The target was the putative DUF788 domain-containing protein of Hamiltosporidium.

Target sequence, possibly one domain of the protein: MAGTSSKKILKRNNEIIKNLKNLETFVLIVSCILYRPLSINKIMIFIFKSFPELFGIFFIYKSGYRKEKDKEYYVSLDSKGIISMLFDFVYISQITKILTYFYNSFYFLYFILIISIVYEFYFRFKLRK

Starting minibinder sequence: PSIEEVVEAAIKLFKSTDKALYYYHKYPDDDGEGYEKVFKALIELAENAIEFLKKAAELLASL

All structures and binding effects described here were predicted by computation rather than measured.

The first mutant carried p.Lys15Glu/p.Tyr24Asp/p.Ala57Trp. In the starting binder, Tyr24 lay against target Ile82, Phe121 and Arg124, while Lys15 and Ala57 had no stable partner on the target. The prediction was a large gain in binding, and this mutant became the baseline. Asp24 stayed against target Ile82 and hydrogen-bonded to its backbone, Trp57 reached target Phe48, and Glu15 remained unengaged. Nearby contacts also shifted, with binder His25 leaving target Ile83 to hydrogen-bond with Tyr73. The new hydrogen bonds and aromatic contact plausibly both helped, although this mutant alone could not separate them.

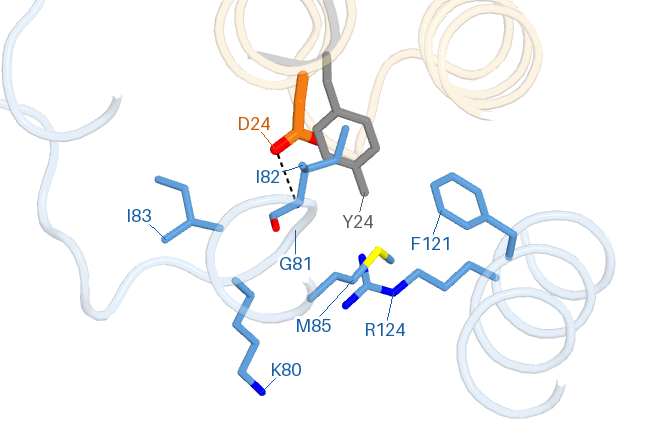
Binder p.Tyr24Asp near target Ile82, Phe121 and Arg124, with the old side chain gray, the new one orange and target residues blue. Dashes in these pictures mark polar contacts in a single prediction; the text goes by what most predictions agree on, which may be fewer bonds.

In p.Tyr35Asp/p.Phe39Tyr/p.Phe52Trp, three aromatic residues of the binder's second helix were replaced. Tyr35 had contacted target Arg124 and Arg128, Phe39 target Phe121, and Phe52 target Phe51. Relative to the baseline, the changes greatly weakened the predicted association. Asp35 formed a salt bridge with target Arg128 and, like Tyr39, touched target Phe125, while Trp52 met target Phe48 and Phe51. However, binder Leu13, Val38 and Leu60 lost hydrophobic contacts, suggesting that the new interactions came at the expense of the overall fit.

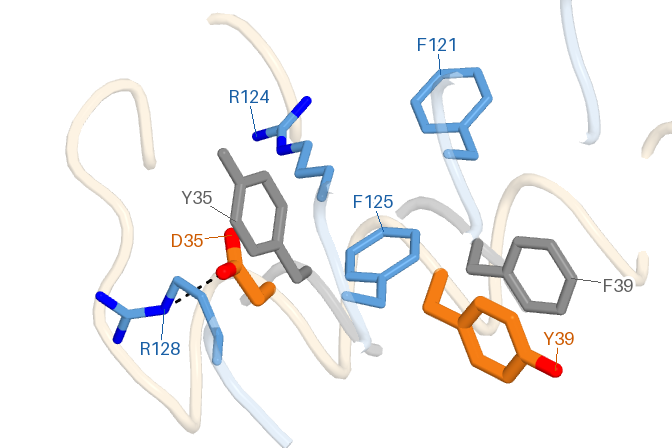
Binder p.Tyr35Asp/p.Phe39Tyr beside target Phe121, Arg124, Phe125 and Arg128.

The mutant p.Tyr35Trp/p.Leu53Tyr enlarged binder Tyr35, which rested on target Arg124 and Arg128, and Leu53, which rested on target Phe48. Our model estimated that the pair diminished binding. Both positions kept their partners, with Trp35 adding target Phe121 and Tyr53 adding target Phe51 and Pro52. These broader contacts did not explain the loss.

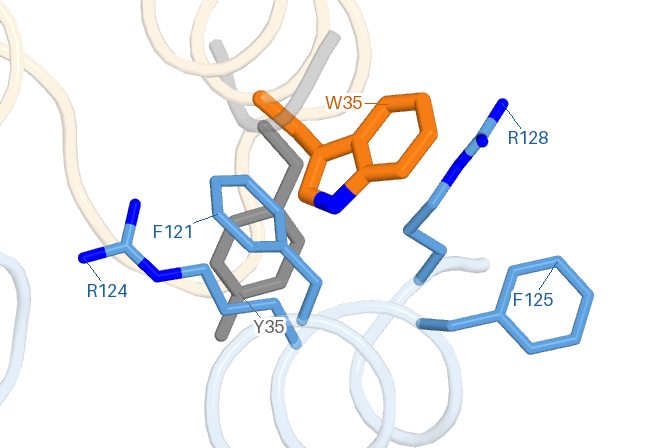
Binder p.Tyr35Trp with target Phe121, Arg124, Phe125 and Arg128.

Before p.Leu21Gln/p.His25Ser/p.Gly32Trp, binder Leu21 sat among target Phe59, Ser63, Ile82 and Leu86, His25 hydrogen-bonded to target Tyr73, and Gly32 grazed target Arg128. With these changes, the complex was expected to form far less readily. The binder could not be placed reliably, leaving its new contacts unknown. A polar amide in the largely hydrophobic site of Leu21 was one plausible cause, and the removal of the histidine another.

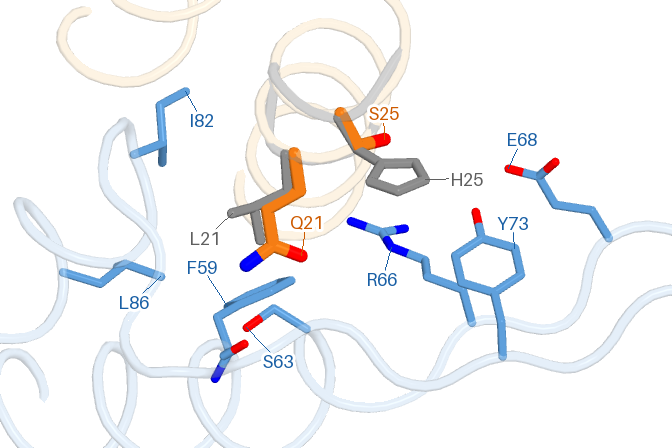
Binder p.Leu21Gln/p.His25Ser, overlaid on the baseline pose, near target Phe59, Tyr73, Ile82 and Leu86.

The pair p.Leu13Ile/p.Phe52His altered two binder residues that converged on target Phe51, with Leu13 also touching target Phe55. The modeled complex suggested much looser binding than in the baseline, and it offered no dependable arrangement of the chains. Isoleucine branches closer to the backbone than leucine, and histidine is smaller and more polar than phenylalanine, so either might have spoiled the fit around the target ring.

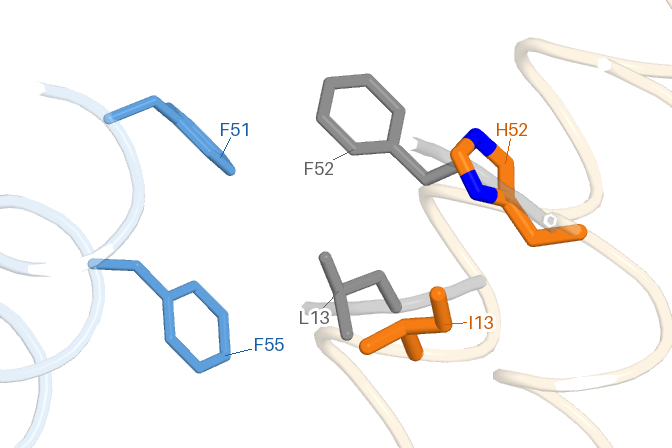
Binder p.Leu13Ile/p.Phe52His beside target Phe51 and Phe55.

In p.His25Tyr/p.Phe39Met, the binder exchanged the histidine hydrogen-bonded to target Tyr73 and the phenylalanine lying on target Phe121. The model suggested that affinity stayed about where it was, and the baseline was retained. Tyr25 lacked the hydrogen bond but leaned on target Tyr73 and Val75, while Met39 still reached target Phe121. Additional packing may have compensated for the missing polar interaction.

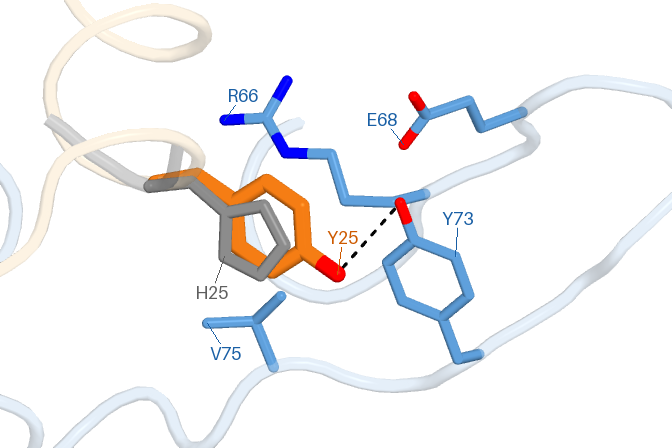
Binder p.His25Tyr among target Arg66, Glu68, Tyr73 and Val75.

The changes p.Gly32Trp/p.Trp57Phe fell near opposite ends of the binder's second helix, where Gly32 brushed target Arg128 and Trp57 lay on target Phe48. The computed outcome was a loss of binding. Trp32 engaged target Phe125 and Arg128, and Phe57 remained on target Phe48. The smaller ring at position 57 may have buried less surface, but a cost from the bulk at position 32 could not be excluded.

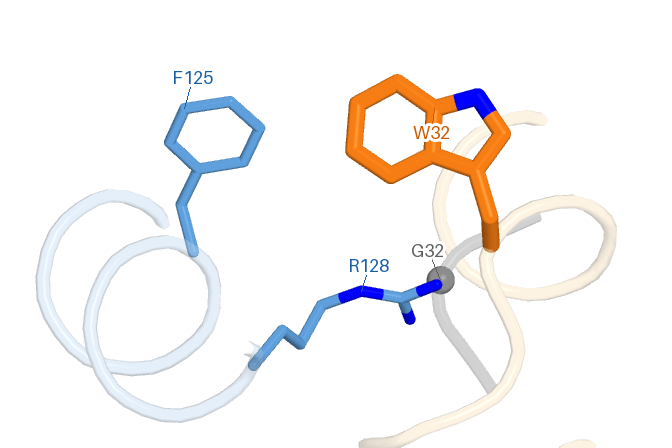
Binder p.Gly32Trp next to target Phe125 and Arg128.

The mutant p.Leu13Phe/p.Phe52Leu swapped side chains between the binder's helices. Leu13 had touched target Phe51 and Phe55, and Phe52 had touched target Phe51. Compared with the baseline, the predicted association was much weaker. Phe13 retained only target Phe55, Leu52 made no lasting contact, and binder Leu53, Ala56 and Trp57 all came away from target Phe48. Since composition was unchanged, this surface appeared to require particular shapes in particular places as well as hydrophobicity.

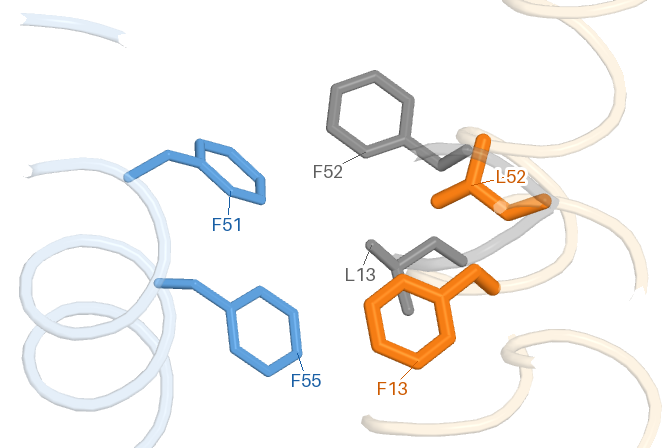
Binder p.Leu13Phe/p.Phe52Leu with target Phe51 and Phe55.

The single reversion p.Trp57Ala removed the binder's indole ring from target Phe48. By our model's estimate, it reduced binding. Ala57 still touched that phenylalanine, but binder Val38 lost its contact with target Phe121. This comparison isolated a contribution from the tryptophan, probably because a broad ring covers an aromatic partner more fully than a methyl group can.

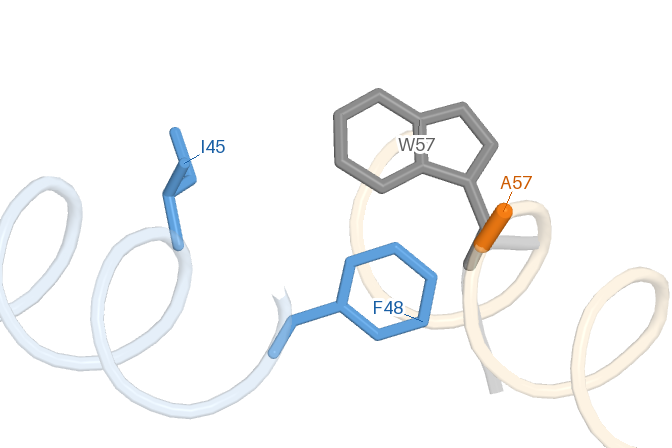
Binder p.Trp57Ala near target Ile45 and Phe48.

In p.Phe52Ile/p.Leu53Lys, the replaced binder residues had contacted target Phe51 and Phe48, respectively. The complex was predicted to assemble much less readily, and no trustworthy binding geometry emerged. Isoleucine removed an aromatic face and lysine brought a charge to a nonpolar patch, either of which could have been responsible.

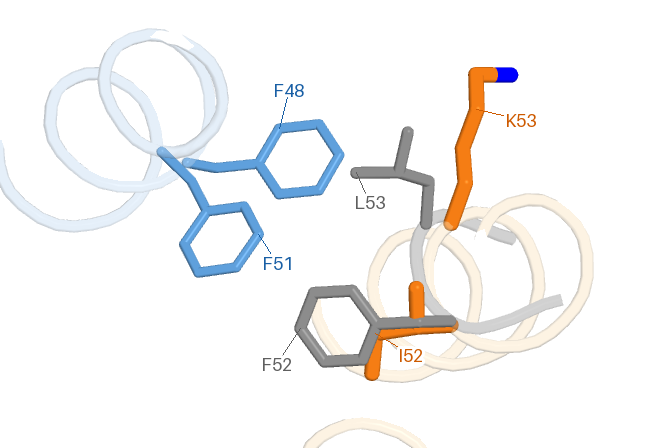
Binder p.Phe52Ile/p.Leu53Lys beside target Phe48 and Phe51.

The change p.Ala46Ile enlarged a residue of the binder's second helix that had no persistent contact with the target. The modeled complex indicated tighter binding, and the mutant became the baseline. Ile46 made only glancing contact with target Ile117. It may have filled space at the edge of the interface or steadied the helices, but so light a contact did not fully explain the gain.

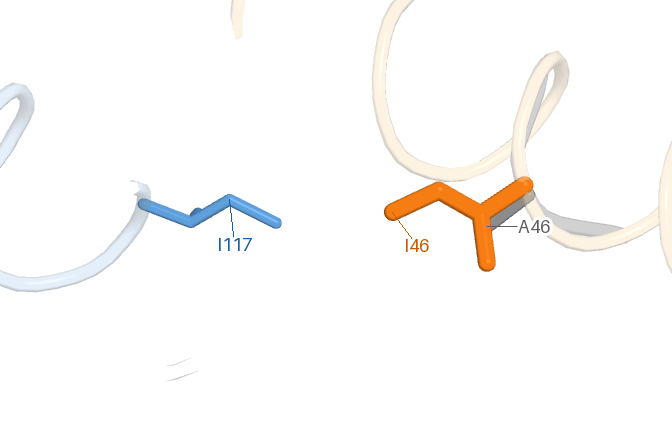
Binder p.Ala46Ile next to target Ile117.

The mutant p.Asp24Tyr/p.Pro28Ala/p.Trp57Ala combined two reversions with a loop change. Binder Asp24 had touched target Ile82, bonded to its backbone and, in this baseline, formed a salt bridge with target Arg124. Pro28 had no regular partner, and Trp57 covered target Phe48. The model put affinity far lower than before and could not position the binder with confidence. Losing the aspartate's polar bonds together with the indole was a likely cause, although removing the proline might also have loosened the loop.

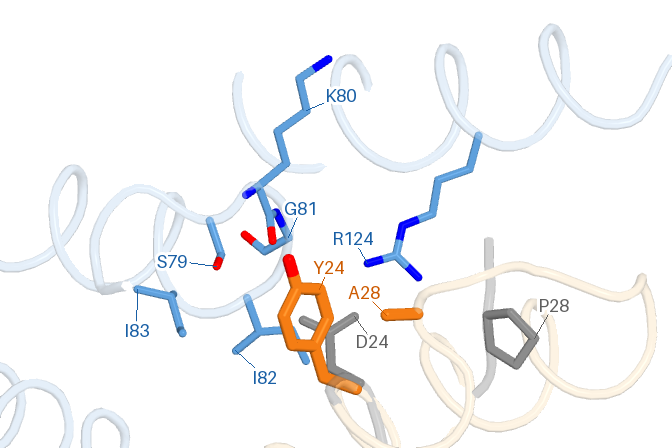
Binder p.Asp24Tyr/p.Pro28Ala, superposed on the baseline pose, near target Gly81, Ile82, Ile83 and Arg124.

With p.Asp24Phe, the binder changed only the aspartate that linked the backbone of target Ile82 to target Arg124. The predicted result was a large loss of binding, without a reliable structure for the complex. A phenyl ring can replace neither the backbone hydrogen bond nor the salt bridge. Together with the tyrosine variants, this suggested that the site preferred a compact carboxylate to an aromatic ring.

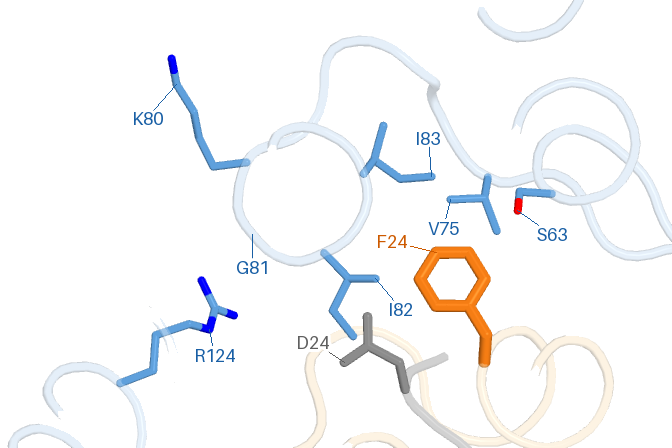
Binder p.Asp24Phe among target Lys80, Gly81, Ile82, Ile83 and Arg124.

Before p.Phe14Leu/p.Tyr35Phe/p.Phe39Gln, binder Phe14 nestled among target Phe51, Phe55, Phe58 and Phe59. Binder Tyr35 and Phe39 both met target Phe121, and the tyrosine also reached target Arg124. Relative to the baseline, the changes sharply weakened the computed association and left the binder's placement uncertain. Removing the rings at positions 14 and 39 seemed more disruptive than deleting a hydroxyl at position 35, although the effects were not separated.

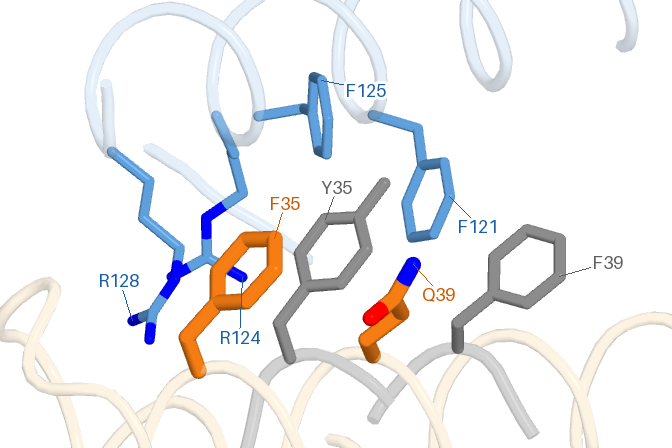
Binder p.Tyr35Phe/p.Phe39Gln with target Phe121, Arg124, Phe125 and Arg128.

In p.Tyr35Phe/p.Leu45Ser, the replaced binder residues were the tyrosine on target Phe121 and Arg124 and a leucine that skimmed target Phe55. Our model estimated that the pair boosted binding, and both changes entered the baseline. Phe35 kept the tyrosine's partners and added target Phe125, whereas Ser45 had no sustained contact. In the binder's loop, Asp29 met target Arg124, and Asp30 touched target Leu127 and made a backbone-to-backbone hydrogen bond with target Lys129. The less polar ring may have settled better and drawn the loop inward, but a contribution from Ser45 remained possible.

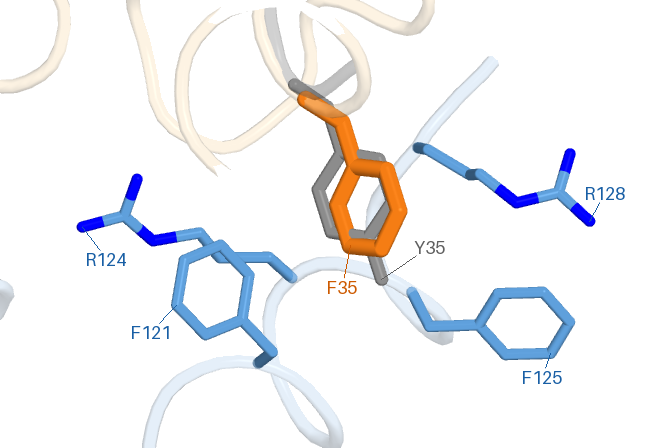
Binder p.Tyr35Phe beside target Phe121, Arg124, Phe125 and Arg128.

The change p.Phe35Asp put a carboxylate where the binder's ring had rested on target Phe121, Arg124 and Phe125. The resulting complex was expected to form less readily. Asp35 made salt bridges with target Arg124 and Arg128 but left the phenylalanines, and the recently acquired contacts of binder Asp29 and Asp30 disappeared. Although binder Val38 and Phe39 gained some packing, charge pairing at this probably exposed site seemed a poor substitute for burying a ring.

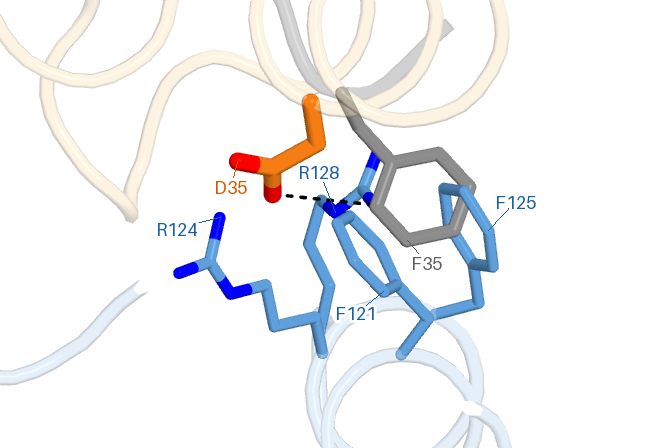
Binder p.Phe35Asp near target Phe121, Arg124, Phe125 and Arg128.

The mutant p.Thr17Ser/p.Leu42Ser shortened a side chain on each binder helix. Thr17 had contacted target Phe55 and Phe59, while Leu42 had spanned target Ile82, Met85, Ile117 and Phe121. The modeled complex pointed to far looser binding than in the baseline. Ser17 preserved the threonine's contacts, but Ser42 reached only target Phe121, and the binder's loop lost interactions with target Arg124 and Leu127. An underfilled hydrophobic pocket at position 42 was the likelier explanation, though neither change was tested alone.

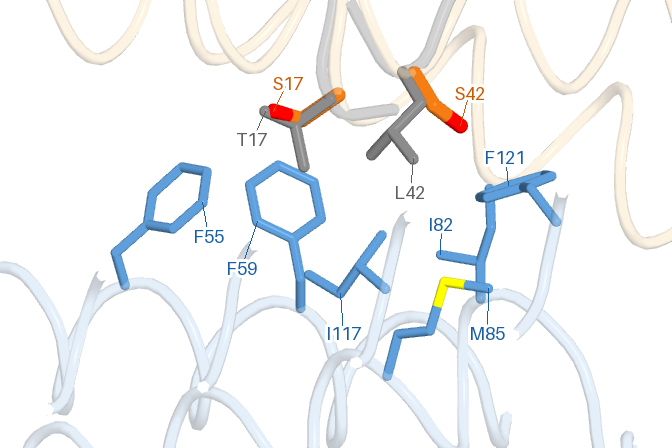
Binder p.Thr17Ser/p.Leu42Ser among target Phe55, Phe59, Ile82, Met85, Ile117 and Phe121.

The pair p.Leu53Val/p.Ala56Lys altered two binder residues adjoining target Phe48, with Leu53 also reaching target Phe51. The model suggested that affinity was much lower than before. Val53 no longer engaged the target steadily, although Lys56 still lay against target Phe48. Binder Leu13 left target Phe51, and His25 lost its hydrogen bond to target Tyr73. A shorter side chain beside a long, charged one may have shifted the binder enough to disturb distant contacts.

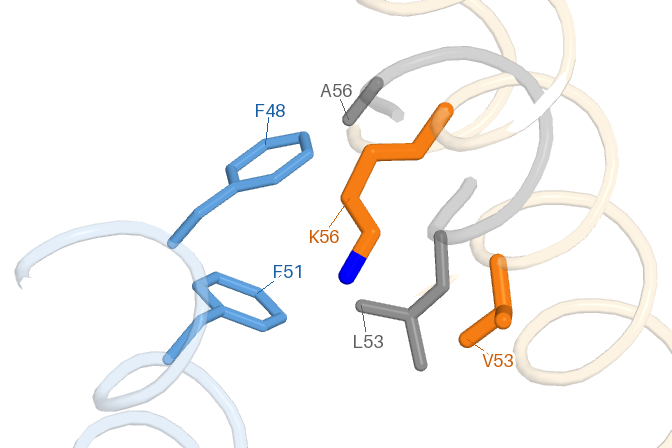
Binder p.Leu53Val/p.Ala56Lys next to target Phe48 and Phe51.

The mutant p.Asp24Tyr/p.Phe35Tyr/p.Ser45Leu restored three starting residues. Binder Asp24 had bonded to target Ile82 and Arg124, Phe35 had lain on target Phe121, Arg124 and Phe125, and Ser45 had been unengaged. The prediction was a large loss of binding, with no well-defined placement on the target. The changes undid a favorable pair and again replaced the carboxylate at position 24 with a ring, and both probably contributed.

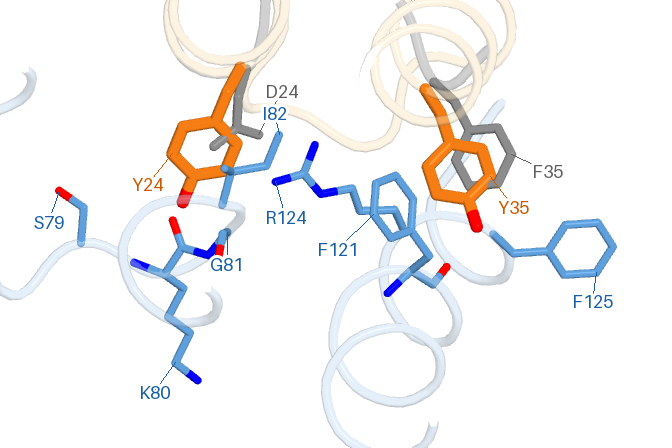
Binder p.Asp24Tyr/p.Phe35Tyr, overlaid on the baseline pose, near target Ile82, Phe121, Arg124 and Phe125.

The best design overall therefore carried p.Lys15Glu/p.Tyr24Asp/p.Tyr35Phe/p.Leu45Ser/p.Ala46Ile/p.Ala57Trp. It was predicted to bind far better than the starting design, through a confidently modeled interface.

Its sequence was: PSIEEVVEAAIKLFESTDKALYYDHKYPDDDGEGFEKVFKALIESIENAIEFLKKAWELLASL

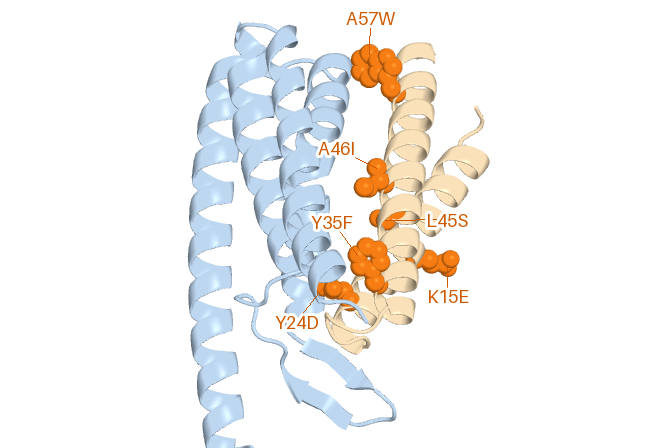
The whole final complex, with the target pale blue, the binder pale orange and side chains that differ from the start as orange spheres.

Taken together, the predictions favored a binder that covered the target's phenylalanine-rich surface with closely fitted, largely nonpolar side chains. Binder Leu13, Phe14, Thr17 and Phe52 served the cluster of target Phe51, Phe55, Phe58 and Phe59, while binder Leu53, Ala56, Trp57 and Leu60 surrounded target Phe48, with tryptophan preferred to alanine at position 57. Binder Leu21 and Leu42 filled the hydrophobic sites around target Ile82, and isoleucine was preferred to alanine at binder position 46. Near target Phe121 and Phe125, the favored residue at binder position 35 was phenylalanine, despite the neighboring arginines.

Polar groups were favored where they had well-placed partners, most clearly binder Asp24 between the backbone of target Ile82 and target Arg124. Binder Asp18 paired with target Lys62 and Arg66 but was never varied, and the hydrogen bond of binder His25 appeared replaceable. The predictions argued directly against phenylalanine at binder position 24 and aspartate at 35. Less directly, because the changes came in combination, they argued against polar replacements for binder Leu21 or Leu42, lysine beside target Phe48, and reshaping the side chains around target Phe51.